Changes to a minibinder against a DUF4240 protein

The target is a DUF4240 domain-containing protein from Bacteroidota.

Target sequence: MKFKSIILTCFAFATILVSCEAQGNKDNSQKNEKKTKSMNLTSSDTTQQLMNEGDFWKLIDQSRVASKYDYQTQINALKIILLTLEPRDIEKFDNTFTALLAATYDYKLWGASYVINGGCSDDCFDYFRHYLIGQGKERFYETVNDPESCVNWIKSEEEDNWEGLQYAAMDAYKQKTGKEIPKTYQPKFELKGKPFDDETVMKQYPKLAKKFMGNTESGE

Starting binder sequence: MKRSPEFERRVNRFEDYLAAGGKATPEFIEFLEDLIEFLKNNVTEENKDEVEFLIDAAEELLEKLKS

Here is the predicted structure of the unmutated complex.
Amino acid sequence: MKFKSIILTCFAFATILVSCEAQGNKDNSQKNEKKTKSMNLTSSDTTQQLMNEGDFWKLIDQSRVASKYDYQTQINALKIILLTLEPRDIEKFDNTFTALLAATYDYKLWGASYVINGGCSDDCFDYFRHYLIGQGKERFYETVNDPESCVNWIKSEEEDNWEGLQYAAMDAYKQKTGKEIPKTYQPKFELKGKPFDDETVMKQYPKLAKKFMGNTESGE
Amino acid sequence: MKRSPEFERRVNRFEDYLAAGGKATPEFIEFLEDLIEFLKNNVTEENKDEVEFLIDAAEELLEKLKS
């Protein structure tokens, strides 16, 4: 894919989202999709509050490709992309992002972020999941299901600041409307799974521990 | 990311145009051309990826507005 094709796709994609009626789009938009929409992220029919998941990941992927996989640039690219959407669609994007954060709030994934960073507070774990979402659908779900699958590409927060991908939506909404983005979708954030400690988490994630905990001569 | 005040002002104006739904005016076309030149002259190792993205986005928009 050429540079200019990527950028054209960003603006064209935003136009398609704004005009989401009756376009005979062969890629992922079909007239049949208007009849029913279902999101795997929720257990209820909340498609009016959430973005179509395919459209969500397309926006993420466009930001990722346009930024040449640089996460800090991706945050800015995503904001630019979202500025071309209607405020309601930015809100749906933000709600879908929040749904993904709530769905992955568990000790299994937190333990991986702890090993990668050498410690990880609540805020650190939130930003880790921002960073994973920024990596796209395939990497996100692979890591959620098997955290050690990220070992070959993941960077620590010190190597690449994890903070802020979701802020792109908040900032774009505020710039378009002058108002804070409404939090109309508020899922419960229930922390699941078995808590870890330093010793058990290192054994649980030996590949990540080898890569990120450094030389064992100083620590054990 | 650390931006100078002038860099920030120019990017904010570009973003305001996108937020407003964008309309071609001669003044804004001149702004885009000036923005592209500014960005090319203000590349650093730290901002290279951001600057390249902004240049590409501004050039694409400029092409659209001229068509």

All structures and outcomes here are computed, with each verdict resting on a prediction model's score for the interface and not on an experiment.

L35F/E59K is a better predicted binder than the starting design. Binder position 35, in helix 2, has no lasting contact with the target as either residue. In helix 3, E59K gives up a salt bridge to target K4, and binder E60 loses its hydrogen bond to the backbone of target L8. These losses do not explain the gain, and neither change can be credited alone. The variant becomes the template, the design on which further changes are made.

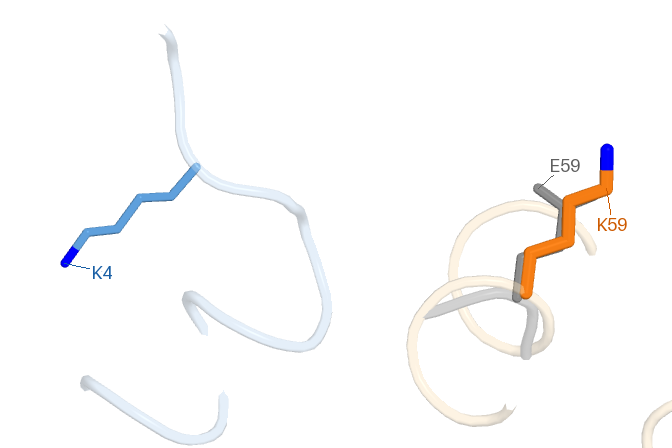
E59K beside target K4, with the old side chain in gray, the new one in orange and the target in blue. Throughout, dashed lines are the polar contacts of just the one model drawn; the text follows the consensus of the predictions, so the two can differ.

E50A/E52I is far inferior to the template by the score and is dropped. In the template, these helix 3 residues make polar contacts, E50 a hydrogen bond to target N76 and E52 a salt bridge to target K68. Alanine and isoleucine side chains can make neither, which may account for the decline, but the variant cannot be placed reliably on the target.

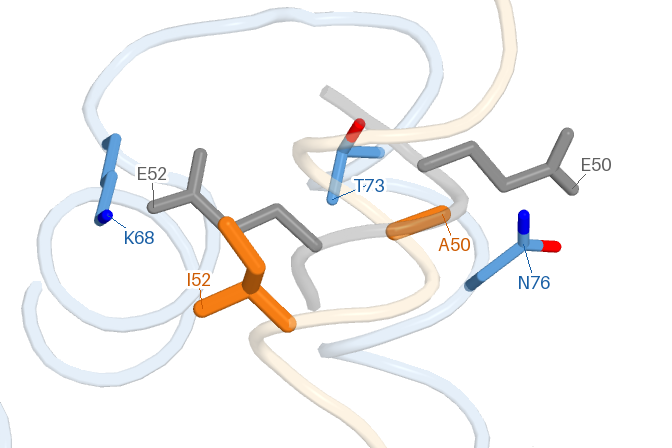
E50A/E52I with target K68, T73 and N76.

L61I is superior by the score. The leucine, in binder helix 3, has no consistent partner on the target, whereas the isoleucine rests against target F11. The two are the same size, so branching closer to the backbone probably presents the nonpolar surface better to that ring. Binder L18 loses contact with target I80, yet the net result is a gain, and I61 joins the template.

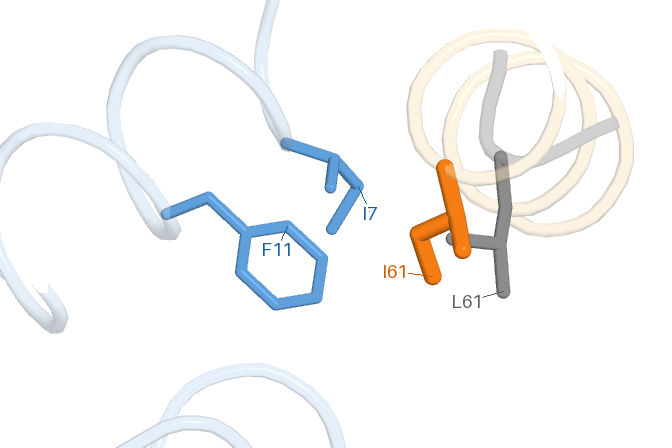
L61I with target I7 and F11.

D16L is a much poorer predicted binder. D16, in binder helix 1, hydrogen bonds to target Q175, and with leucine there the model finds no dependable arrangement of the complex. A leucine side chain cannot accept a hydrogen bond from the glutamine amide, which suggests that this polar contact matters. D16 stays.

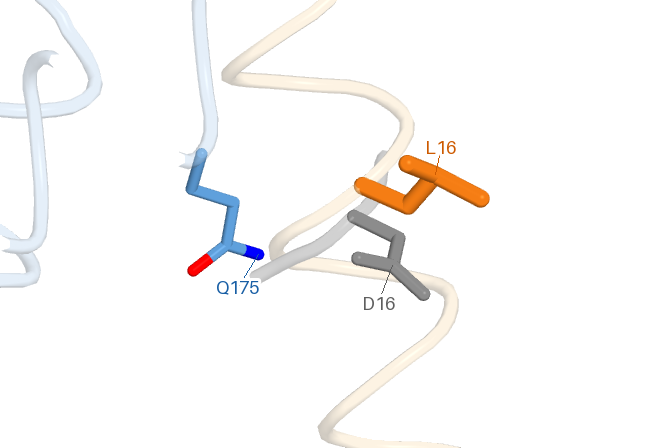
D16L beside target Q175.

E52W is far inferior by the score and is not kept. In this template, binder E52 holds no stable contact with the target, and the tryptophan only grazes target K68. Losing a negative charge near that lysine, or adding a bulky ring with little to bury it, may be the cost, though the contacts alone do not explain so large a fall.

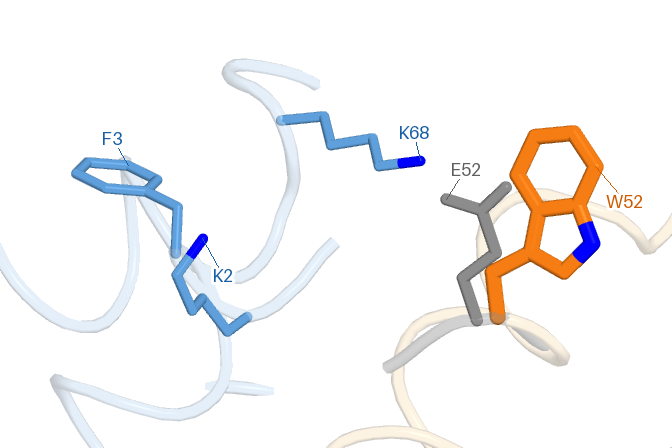
E52W with target K2, F3 and K68.

D49A/A57F is a better predicted binder and becomes the template. Both changes lie in helix 3, and the binder shifts on the target. Where A57 only brushes target I7, F57 lies against target F11, I80, I81 and T84, a largely nonpolar patch well suited to an aromatic ring. Binder D49 rests on target K68, while A49 lightly touches target A66, S67 and T73. The added packing is a plausible source of the gain, but this variant does not separate it from removal of the aspartate.

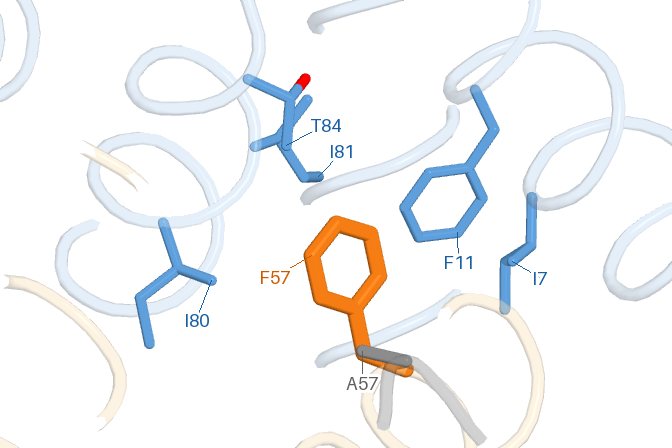
A57F with target I7, F11, I80, I81 and T84.

A19D/I61Y is much inferior by the score, so the template stands. Binder A19, in helix 1, sits against target Q175 and K176, and binder I61 against target F11. The variant puts a charge at the first site and a larger ring at the second. Its placement is too uncertain to show which is at fault.

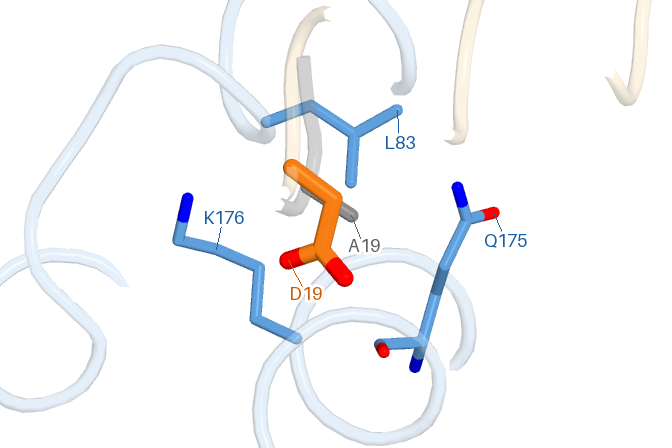
A19D with target L83, Q175 and K176.

F57V/I61V is a poorer predicted binder and is set aside. Binder V57 meets target I7 in place of the broad patch under the phenylalanine, and position 61 trades target F11 for target F3. As the binder moves, its E50 gains contact with target T73, and its E52 loses a salt bridge that this template makes to target K68. The smaller side chains likely cover too little of the hydrophobic surface.

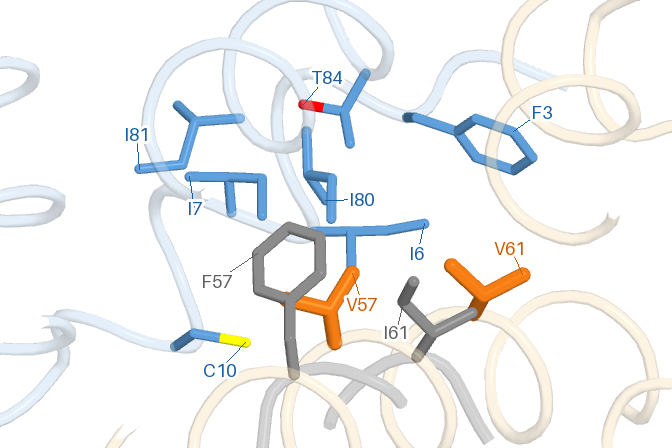
F57V/I61V with target residues including F3, I7, I80, I81 and T84.

I61Y alone is about level with the template by the score. The tyrosine leaves target F11 and only skims target I7 and T84. Binder E15 also loses contact with target I80, and binder F57 with target I81 and T84, at no evident cost. Since tyrosine is tolerated on this same template, A19D is the likelier cause of the large decline with A19D/I61Y. The template keeps I61.

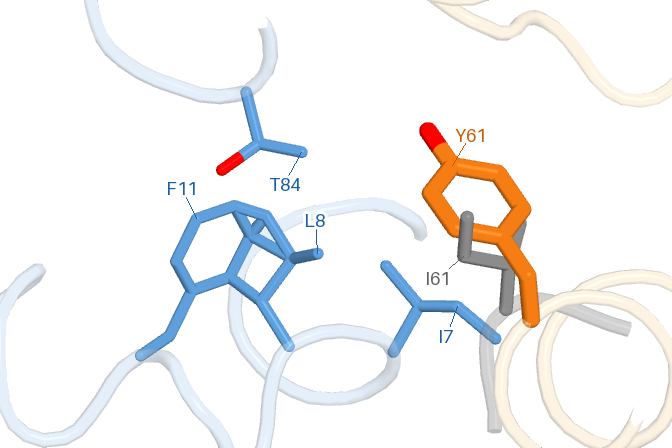
I61Y with target I7, L8, F11 and T84.

D56P/E60D is superior by the score. Neither new helix 3 residue keeps a contact with the target, and shortening binder E60 removes its packing against target F11. The binder settles differently, however, and K2 in its N-terminal loop gains a salt bridge to target D70. Proline tends to bend or break a helix, so the benefit may come indirectly from repositioning, although the share of each change is unknown. Both enter the template.

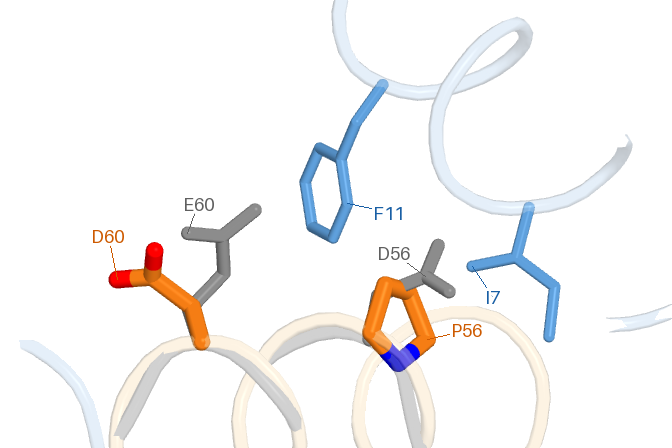
D56P/E60D with target I7 and F11, the old binder overlaid on the new pose.

R13K/F14L is neither a better nor a poorer predicted binder. In binder helix 1, position 13 has no regular target partner as arginine or lysine, and position 14 makes only glancing contact with target I80 as phenylalanine or leucine. The binder shifts, but these peripheral sites seem to accept changes that preserve charge and hydrophobic character. The template is unchanged.

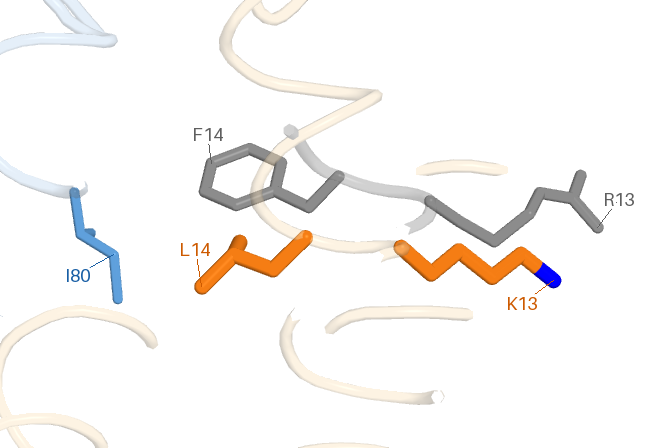
R13K/F14L with target I80.

E15F is far inferior by the score. Binder E15, in helix 1, does two jobs, lying against target K79, I80 and L83 while its carboxylate pairs with the charge of that lysine. Phenylalanine could offer nonpolar surface but no salt bridge, so the missing charge or the extra bulk is a likely cause. The variant yields no trustworthy complex to check this against, and E15 stays.

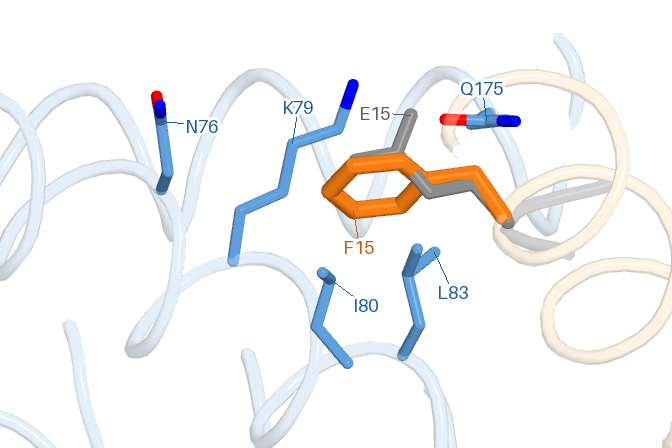
E15F overlaid on the earlier design's pose, with target N76, K79, I80, L83 and Q175.

E52M/F57A is a much poorer predicted binder and is discarded. Binder M52 packs against target K68, which the glutamate only grazes, but binder A57 gives up target I80, I81 and T84 for a faint touch on target I7. The binder moves and loses three other contacts: its K2 with target D70, its L18 with target L83 and its F53 with target I81. Removing the ring probably contributes, in line with F57V/I61V, though a cost from E52M cannot be excluded.

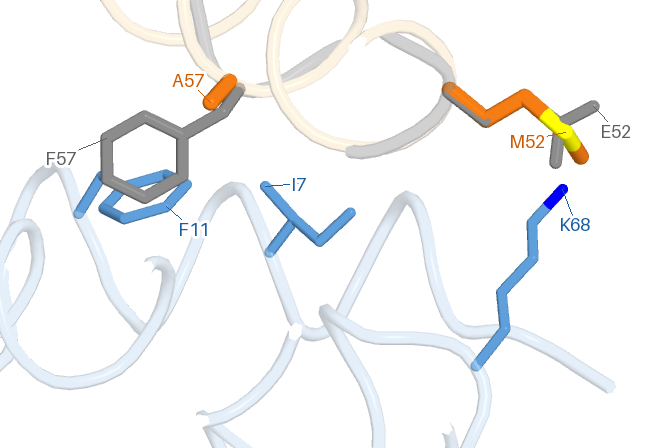
E52M/F57A with target I7, F11 and K68, the old binder overlaid on the new pose.

F53V/F57L is inferior by the score, by a wide margin. In the template, F53 spans target A66, A77, I80 and I81, and F57, a helical turn away, covers target I80, I81 and T84. The valine retains only target A77 and the leucine only target I80. The binder also shifts, and its K2 parts from target D70. Hydrophobic character alone appears insufficient without the reach of the rings, and both phenylalanines stay.

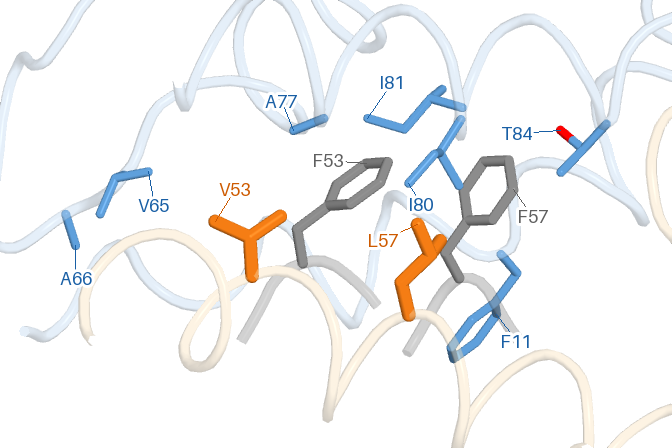
F53V/F57L with target residues including A66, A77, I80, I81 and T84.

A19Q/F57W is a far poorer predicted binder and is not adopted. Both changes enlarge binder residues that already fit against the target, A19 at target Q175 and K176, and F57 at target I80, I81 and T84. Crowding at either site is a reasonable guess, but the modelled complex is too uncertain to confirm it.

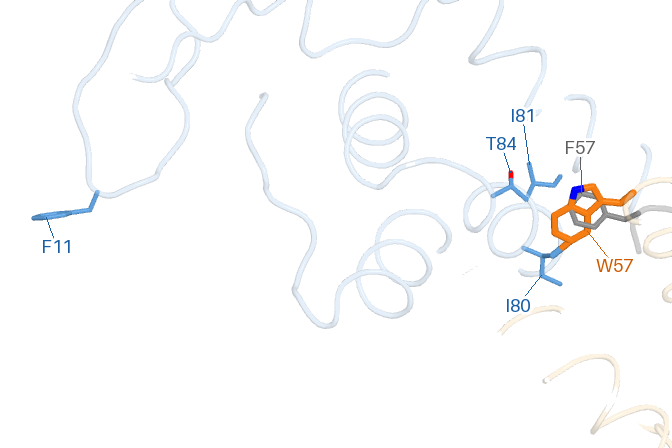
F57W with target F11, I80, I81 and T84.

The best design overall is the template carrying L35F/D49A/D56P/A57F/E59K/E60D/L61I. It is a far better predicted binder than the start, and its interface is modelled with confidence.

Final binder sequence: MKRSPEFERRVNRFEDYLAAGGKATPEFIEFLEDFIEFLKNNVTEENKAEVEFLIPFAKDILEKLKS

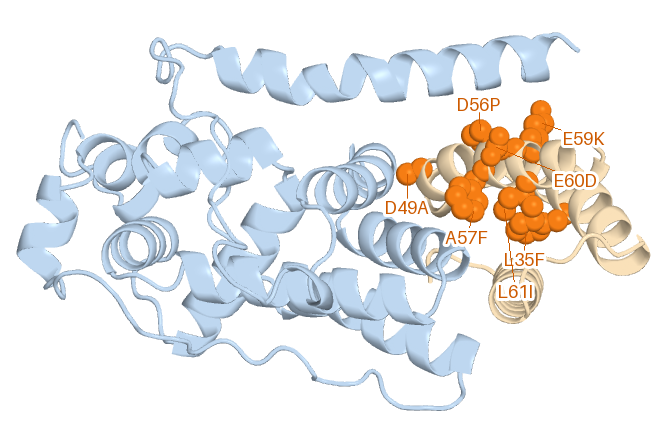
The whole final complex, with the target in pale blue, the binder in pale orange and the side chains that differ from the start as orange spheres.

The predictions favor a binder that covers the helical target surface around I80 with a hydrophobic center and adds polar contacts at the edges. On binder helix 3, phenylalanines at 53 and 57 together cover target A66, A77, I80, I81 and T84, while a small alanine at 49 meets target T73. On binder helix 1, the favored residues are glutamate at 15 for target K79, aspartate at 16 for target Q175 and alanine at 19 against target Q175 and K176. Binder L18 packs against target L83 and T84 and makes a backbone hydrogen bond to target K176, and binder K2 pairs with target D70, though neither position is varied. Isoleucine is preferred to leucine at binder position 61, even though it lies outside the final interface.

The predictions disfavor hydrophobic replacements for binder E15 and D16. They also argue against replacing binder E52, since every variant that does so fares much worse, although its contact with target K68 comes and goes. On the weaker evidence of paired changes, they disfavor shrinking either central phenylalanine, enlarging binder position 57 to tryptophan, and putting a larger polar or charged side chain at binder position 19.